The starting design is an antibody Fv modelled against a DUF4404 family protein from Hymenobacter, its loops resting on a mostly helical surface.

Target: MSMTSYERLRIKHRALLSQPPNEDALRDLLSELPAQLKDIAHNRPALEEEVDHSQQQLQQIKRHMTRGQLATTESIARGVHEALAPLFPPTLRSRENSTW

Starting design: VH: EVQLVESGGGLVQPGGSLRLSCAASGFTFSYYVMNWVRQAPGKGLEWVGEIDSGNDIETTHYAESVKGRFTISRDDSKNSLYLQMNSLKTEDTAVYYCARNPSGSKYSSNPEDKKAPWGQGTTVTVSS VL: DIVMTQTPLSLSVTPGQPASISCKSSQSLVGRVGITYLNWVLQKPGQSPQRLIYEVSNRDSGVPDRFSGSGSGTDFTLKISRVEAEDVGVYYCMQNRRLKTFGQGTKLEIK

Folding the sequences together gives this model.
Amino acid sequence: MSMTSYERLRIKHRALLSQPPNEDALRDLLSELPAQLKDIAHNRPALEEEVDHSQQQLQQIKRHMTRGQLATTESIARGVHEALAPLFPPTLRSRENSTW
Amino acid sequence: EVQLVESGGGLVQPGGSLRLSCAASGFTFSYYVMNWVRQAPGKGLEWVGEIDSGNDIETTHYAESVKGRFTISRDDSKNSLYLQMNSLKTEDTAVYYCARNPSGSKYSSNPEDKKAPWGQGTTVTVSS
Amino acid sequence: DIVMTQTPLSLSVTPGQPASISCKSSQSLVGRVGITYLNWVLQKPGQSPQRLIYEVSNRDSGVPDRFSGSGSGTDFTLKISRVEAEDVGVYYCMQNRRLKTFGQGTKLEIK
């Protein structure tokens, strides 16, 4: 079964909080995300603002990690989950109920 | 093998309607943005519109020349893309192609997912 | 809409000689994440279109290396280093930064 970067990332996003990756898998994910996000924007230009936002947030997470600040695997996974959230908005019916 | 096969073209009078179909196979249809592109006789390519169904939200965009007259839809359970054309004009005479966006993913292990395949086209003639 | 303008509209080339096609966009094709949304598409006689190059200079799988794309911002060029008989057809530049628009096409012929 062949998946696009967008579908692979949706699956990972859904699982980040309930089945957080182990430390090695999380490092692999963080190293791969910039290219995956760029591929999403390339094939879905309408998502470019969301991709840009996600990339900025991921850089912030990486800076915290490289400065030697302690973070649990769970806290990093939560940060990544929040960084990716704009790419995966709620359904149209859920959005109709939002405060906008 | 990725395949896109258009059908439903034909002769129609100005003001009439026609519905085109595109049958897709060889890839997971729901994962991809799909496009309609047309080519008038002896002329260049013109993008008609696109449809994306990511996150269970259908998002469509249209070229200005067809907005309000054409509607793109898809049925992911049937691997089918549709173009409903209403209020047809002679300027709509063209070969209509369906086309899939590439995945663009460098992590794809299948080279076919990186391609931007086009169907063979179906001909619409709008003439009185 | 982003207007794409190609020059020349017709090109006749002796086999083995180079060819060059220019494409200009009415707006920058560089997006916020650094992608330049410029593609080249070829339609050979009697065939459906096929993409040759994406993001200015990346050849699609199976595209010979005699095809190269270059450019930045609003000015782009497709070059064929040594034209072969199989290269005949109509070449389109296409932007996908804002919706999609094609250039008028450049018909390449062998003389």
């Amino acid at each position: 079964m062949s998946m696009t970067s967008y579908e692979r990332l949706r699956i990972k996003h859904r699982a980040l909080l309930s089945q957080p990756p182990n430390e090695d898998a999380l490092r692999d994910l963080l190293s791969e995300l910039p290219a995956q996000l760029k591929d999403i924007a390339h094939n879905r230009p309408a998502l470019e603002e969301e991709v840009d936002h996600s990339q900025q947030q991921l850089q912030q997470i990486k800076r915290h990690m490289t400065r030697g600040q302690l973070a649990t695997t769970e806290s990093i996974a939560r940060g990544v989950h929040e960084a990716l959230a704009p790419l995966f908005p709620p359904t149209l019916r859920s959005r109709e109920n939002s405060t906008w | 093998e990725v395949q896109l096969v258009e059908s439903g073209g034909g002769l129609v009078q100005p003001g009439g309607s026609l519905r085109l179909s595109c049958a897709a196979s060889g890839f997971t249809f729901s994962y991809y943005v799909m496009n309609w592109v047309r080519q008038a006789p002896g002329k260049g390519l013109e993008w008609v519109g696109e449809i994306d169904s990511g996150n269970d939200i259908e998002t469509t965009h249209y070229a200005e020349s067809v907005k309000g007259r054409f509607t793109i839809s898809r049925d992911d359970s049937k691997n089918s893309l549709y173009l409903q054309m209403n209020s047809l004009k002679t300027e709509d005479t063209a070969v209509y192609y369906c086309a899939r966006n590439p995945s663009g993913s460098k992590y794809s292990s299948n080279p076919e997912d990186k391609k931007a395949p086009w169907g063979q086209g179906t001909t619409v003639t709008v003439s009185s | 809409d982003i207007v794409m303008t190609q020059t020349p509209l017709s090109l006749s080339v002796t086999p083995g000689q180079p060819a060059s096609i220019s494409c200009k966009s009415s707006q920058s094709l560089v997006g916020r994440v650094g992608i330049t949304y410029l593609n080249w598409v070829l339609q050979k006689p009697g065939q459906s279109p096929q993409r040759l190059i994406y993001e200015v200079s990346n050849r699609d799988s199976g595209v010979p290396d005699r095809f190269s794309g270059s450019g930045s911002g609003t000015d782009f060029t497709l070059k064929i280093s040594r034209v072969e008989a199989e290269d005949v057809g109509v070449y389109y530049c296409m932007q996908n930064r804002r919706l999609k628009t094609f250039g008028q096409g450049t018909k390449l012929e062998i003389k």

HC and LC mark the binder's heavy and light chains, and numbering runs sequentially along each chain. The HC loops gather around target N43 and R44, where HC D52 forms a salt bridge with R44, and also reach the target's N-terminal end. The first LC loop lies along the target from K38 to D52.

The structures are predictions and the binding outcomes are computed from them, so nothing here is measured. Each design is made from the best one so far, called the template, and compared with it.

HC S103, in the third heavy loop, rests against target T4. What is the predicted verdict on HC S103H? Detrimental. The design has no reliable pose, so its contacts are unknown, but a histidine ring may be too bulky for the space serine occupies. The starting design remains the template.

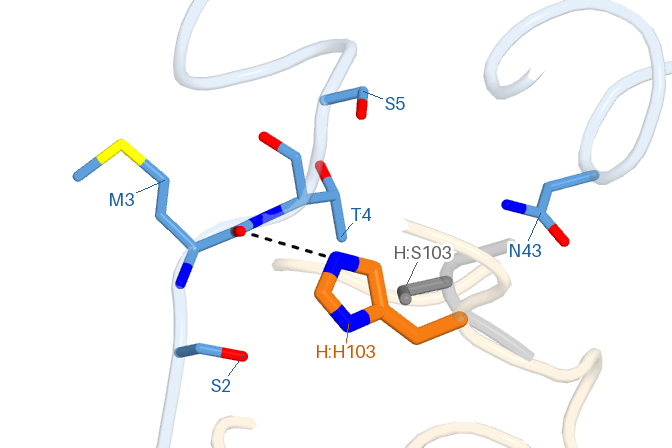
HC S103H is shown with target T4, S5 and N43, the old side chain in gray, the new one in orange and the target's residues in blue. Only one of the repeated predictions is pictured each time, with dashes for its possible hydrogen bonds; the text goes by what most predictions agree on, which may be fewer bonds.

HC I57 lies against target T91, HC K106 grazes target A35 and D39, and LC R97 just reaches target P45. In what direction, if any, does HC I57Y + HC K106H + LC R97T move predicted binding? Downward. No dependable pose emerges, and the loss cannot be assigned to any one swap. None is kept.

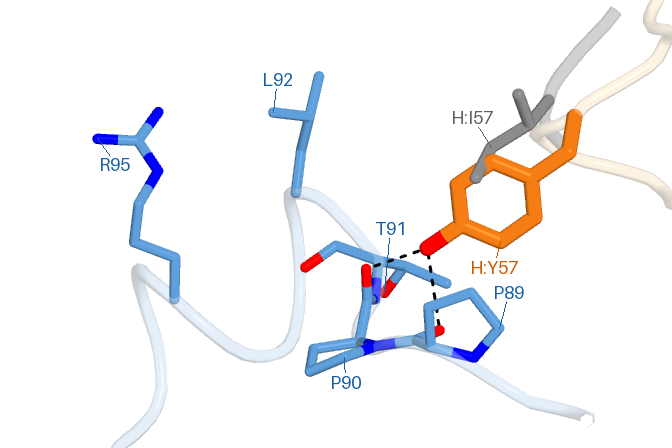
HC I57Y is shown with target P89, P90, T91 and L92.

HC N55 hydrogen-bonds to target R10 and touches F88, while HC I57 meets target T91 and HC Y107 meets target Q36. How does modelled binding shift, if at all, with HC N55G + HC I57T + HC Y107F? It shifts downward. The binder's placement becomes uncertain. Glycine removes a hydrogen-bonding side chain and threonine offers less nonpolar surface than isoleucine, but any of the three swaps could be responsible. The template stands.

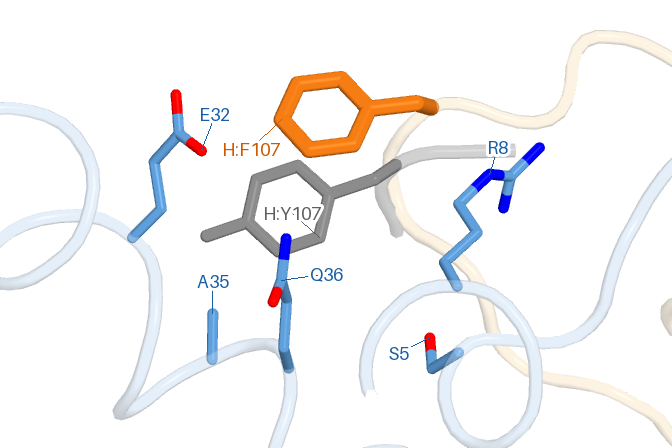
HC Y107F appears with target E32, A35 and Q36.

LC R32 forms a salt bridge with target D52, leans on E49 and hydrogen-bonds to E48 through its own backbone. Does LC R32K weaken or strengthen the predicted grip? Neither; it is essentially unchanged. Lysine keeps the backbone bond, touches target E49 and D52, and moves the salt bridge to E49. Elsewhere, HC N55 loses contact with target F88. This acidic patch seems to accept either long, positive side chain. The template keeps its arginine.

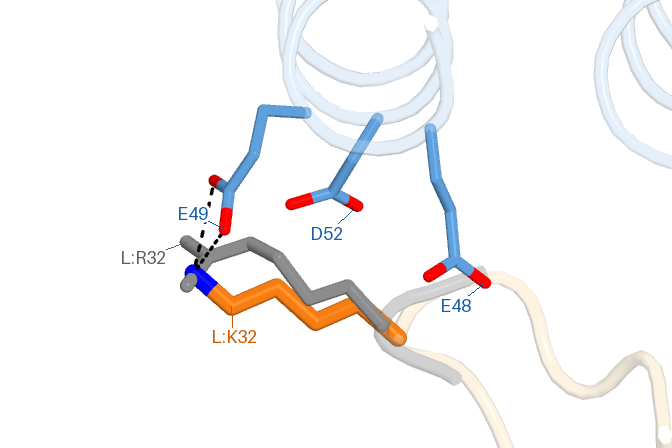
LC R32K is drawn with target E48, E49 and D52.

LC I35 nestles among target K38, A41 and H42. Which better describes the LC I35T design, a stronger predicted binder than the template or a weaker one? A weaker one. It cannot be placed with confidence. Threonine is smaller and more polar, and probably covers the alanine, the histidine ring and the lysine's carbon chain less well. Isoleucine stays.

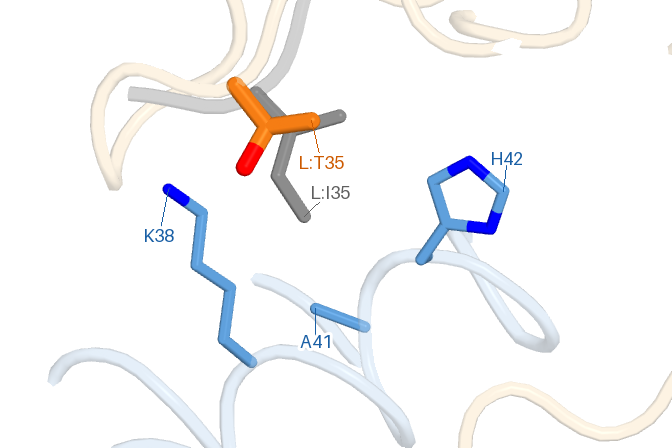
LC I35T is shown with target K38, A41 and H42.

HC D56, in the second heavy loop, only brushes target T91. What verdict describes the computed effect of HC D56S on binding? Improvement. Serine lightly touches target L92, and HC N55 loses its contact with target F88, so the contacts do not explain the gain. One possibility is that a neutral residue is easier to accommodate than a charged one beside this largely nonpolar target loop. The design becomes the template.

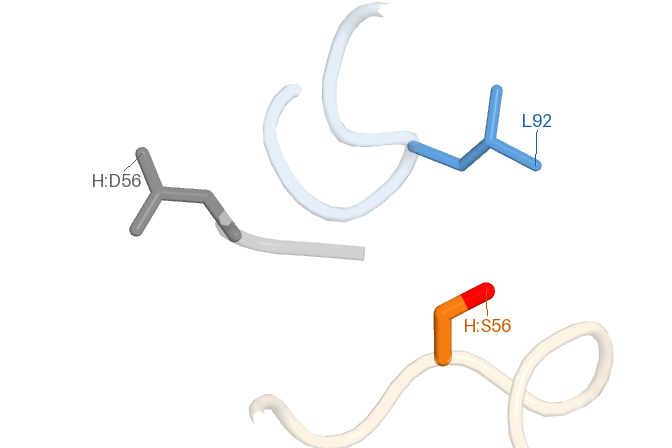
HC D56S appears with target L92.

In this template, the backbone of HC G104 hydrogen-bonds to target N43. HC S105 hydrogen-bonds to target D39 and lies against H42, while HC K106 has no lasting contact. What is the predicted verdict on HC G104L + HC S105T + HC K106E? Strongly detrimental. There is no trustworthy pose to inspect. Added bulk might crowd the loop, or glutamate might be repelled by target D39, but this design alone cannot separate the possibilities. It is set aside.

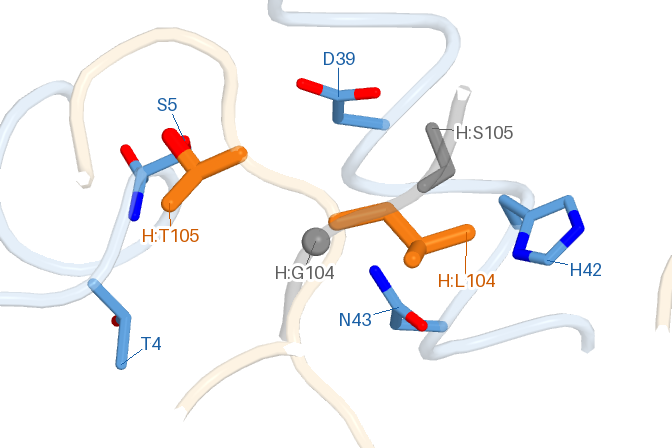
HC G104L and HC S105T are drawn with target D39, H42 and N43.

HC S56 skims target L92, and HC S105 engages target D39 and H42. LC Y37 lies against target P45 and E48 and hydrogen-bonds to E48 and the backbone of A41. Which way, if any, does HC S56I + HC S105H + LC Y37W move expected binding? Downward. The model settles on no clear arrangement. All three swaps add bulk, and tryptophan lacks tyrosine's hydroxyl, so crowding and lost hydrogen bonds are both plausible. The template is unchanged.

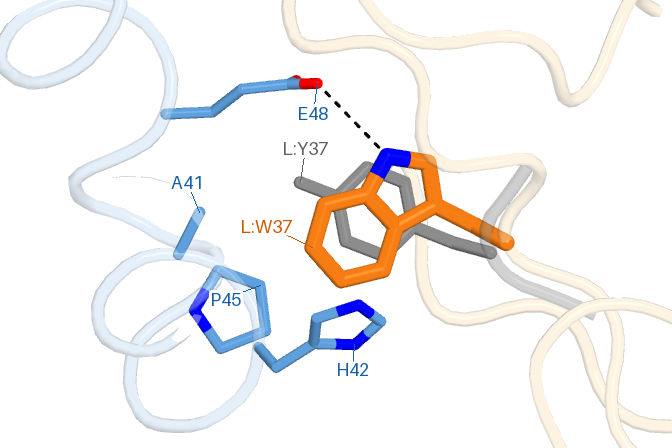
LC Y37W is shown with target A41, H42, P45 and E48.

With serine at HC 105 bonded to target D39 and resting on H42, how does predicted binding shift, if at all, with HC S105T alone? It shifts far downward. No reliable pose remains. Threonine keeps the hydroxyl and adds only a methyl group, which suggests that the site is tight or that the loop cannot take a branched residue here. This swap could be enough to explain the earlier loss with HC G104L + HC S105T + HC K106E. Serine is retained.

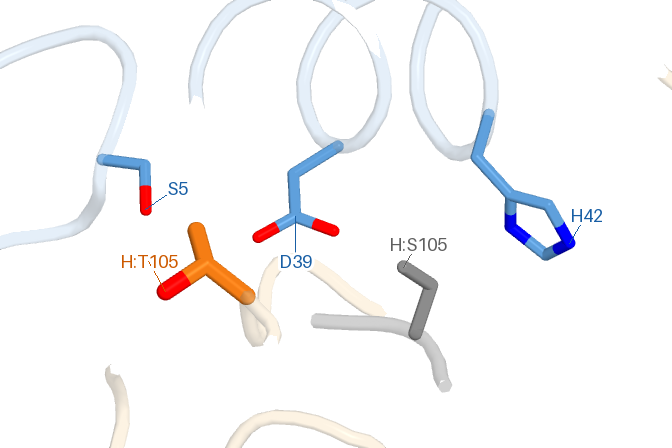
HC S105T appears with target S5, D39 and H42.

HC G26 grazes target M1, HC Y107 now leans on target K38, and LC Y37 holds target A41, P45 and E48. Does HC G26T + HC Y107F + LC Y37P weaken or strengthen the modelled grip? It weakens it greatly. The binding geometry is unresolved. Proline is a natural suspect, since it removes both ring and hydroxyl and constrains the backbone, but its effect is not isolated. None of these swaps goes forward.

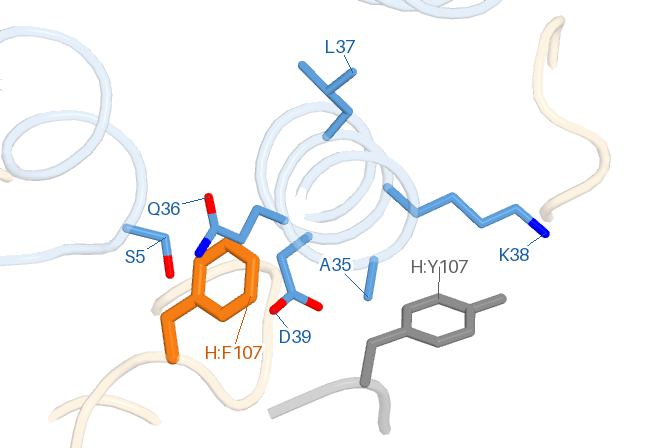
HC Y107F is drawn with target A35, Q36, K38 and D39.

HC Y31 covers target M3, T4 and E7, and its backbone bonds to R44. HC S56 brushes target L92, while HC S103 touches target T4 and bonds through its backbone to N43. Is HC Y31H + HC S56W + HC S103Y predicted to give a stronger binder than the template or a weaker one? A much weaker one. Its contacts cannot be read with confidence. A ring at HC 103 again accompanies a loss, as with HC S103H, which fits a shortage of room, though the other swaps may contribute. The template holds.

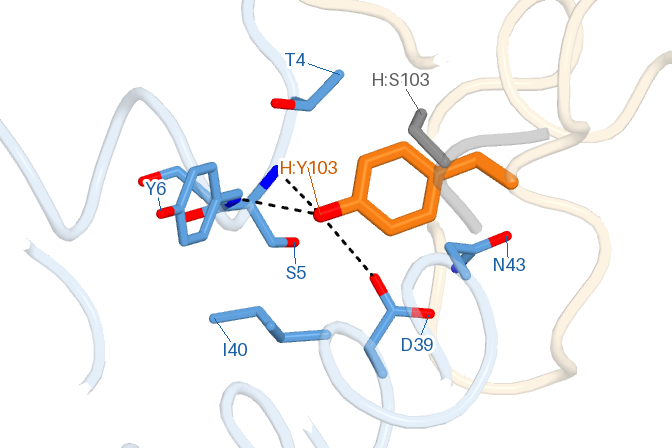
HC S103Y is shown with target T4, S5, D39 and N43.

HC I57 has no persistent contact in this template, HC E58 rests on target L92, and HC G104 makes its backbone bond to target N43. What word sums up the computed effect of HC I57V + HC E58Y + HC G104L on binding? Improvement, and a large one. HC V57 settles against target P89, T91 and L92, whereas HC Y58 finds no regular partner. HC L104 keeps the backbone bond and adds contact with target H42.

Other residues adjust too. HC N55 gains contact with target Y6 and R10 and a hydrogen bond to E7, HC S103 lets go of target T4 and N43, and LC R32 stops leaning on target E48 while keeping its backbone bond. Better nonpolar fit at two separate sites may explain the gain, though no single swap can take the credit. All three join HC D56S in the new template.

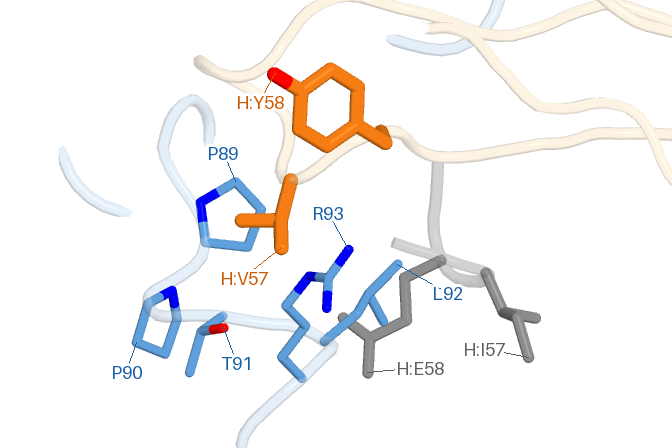
HC I57V and HC E58Y appear with target P89, T91 and L92.

HC N55 now sits against target Y6 and R10 and hydrogen-bonds to E7. What is the predicted verdict on HC N55G alone? Strongly detrimental. Glycine makes only a backbone hydrogen bond to target R10. HC S53 gains a bond to target R44, but HC D52 no longer presses against that arginine, HC V57 loses target P89, and HC S108 loses its bond to target S2. The asparagine probably both grips the target helix and steadies its own loop, consistent with the earlier loss in a design containing this swap. It stays.

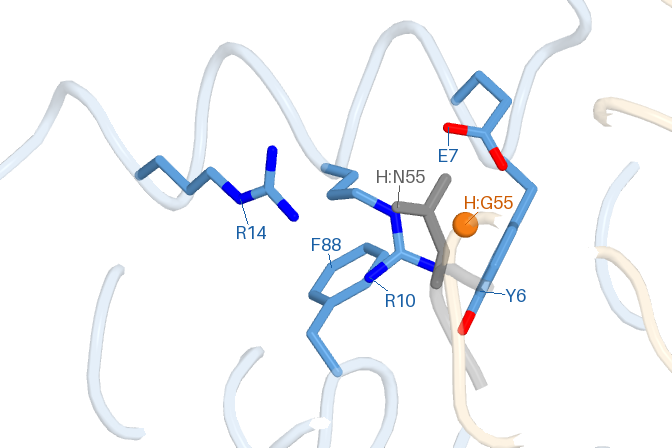
HC N55G is drawn with target Y6, E7 and R10.

HC S108 hydrogen-bonds to target S2. LC R32 and LC V33 both touch target D52 and bond through their backbones to E48, against which the valine also rests. In what direction, if any, does HC S108R + LC R32N + LC V33Y move predicted binding? Sharply downward. No convincing pose is found. Unlike the lysine tried at LC 32, asparagine gives up the positive charge beside an acidic patch, and the other swaps add considerable bulk. Any of these could matter, and none is adopted.

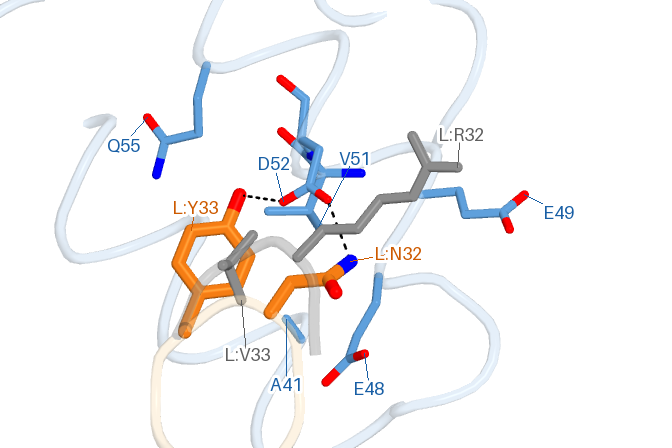
LC R32N and LC V33Y are shown with target E48, E49, V51 and D52.

HC V33 lies against target R44, the salt-bridge partner of HC D52. How does expected binding shift, if at all, with HC V33Y? It shifts far downward. The design has no well-defined placement. A tyrosine ring probably intrudes on the space the target arginine needs, so valine is kept.

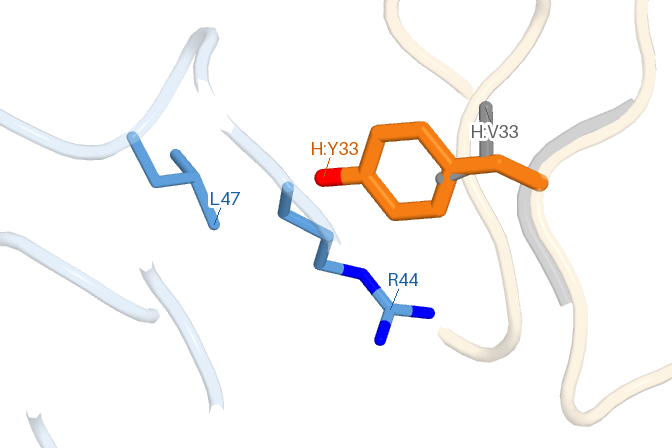
HC V33Y appears with target R44 and L47.

The best design overall carries HC D56S + HC I57V + HC E58Y + HC G104L, with the LC unchanged. It is predicted to bind far better than the starting design, and its modelled interface is moderately confident.

Final design: VH: EVQLVESGGGLVQPGGSLRLSCAASGFTFSYYVMNWVRQAPGKGLEWVGEIDSGNSVYTTHYAESVKGRFTISRDDSKNSLYLQMNSLKTEDTAVYYCARNPSLSKYSSNPEDKKAPWGQGTTVTVSS VL: DIVMTQTPLSLSVTPGQPASISCKSSQSLVGRVGITYLNWVLQKPGQSPQRLIYEVSNRDSGVPDRFSGSGSGTDFTLKISRVEAEDVGVYYCMQNRRLKTFGQGTKLEIK

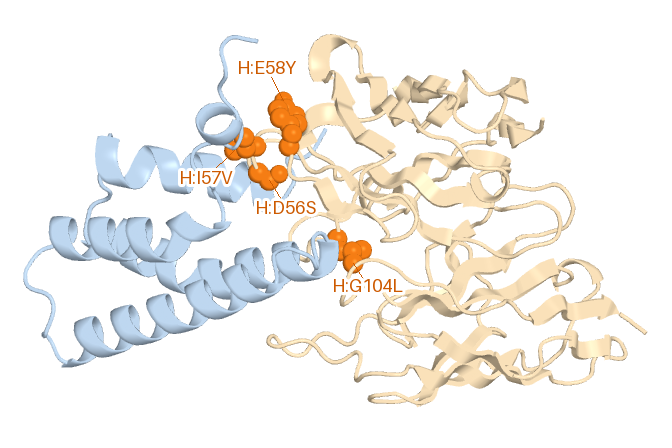
The whole final complex is shown with the target in pale blue, the binder in pale orange and the side chains that differ from the start as orange spheres.

The predictions favor a binder that fits closely around target H42, N43 and R44. Target R44 is held by compact HC V33, acidic HC D52 and the backbone of HC Y31, while HC N101 and the backbone of HC L104 bond to target N43. In the second heavy loop, they favor asparagine at HC 55, facing target Y6, E7 and R10, and small, neutral serine over aspartate at HC 56. Valine at HC 57 against the target's proline-rich loop, tyrosine at HC 58 and leucine at HC 104 against target H42 are supported only as a set.

On the LC side, the predictions favor nonpolar isoleucine at LC 35 and accept either arginine or lysine at LC 32 beside target E48, E49 and D52. LC V33 and the hydrogen-bonding LC Y37 look worth keeping, although they are changed only alongside other swaps. The changes to avoid, by these predictions, are rings at HC 33 and HC 103, glycine at HC 55, threonine at LC 35, and even the extra methyl of threonine at HC 105.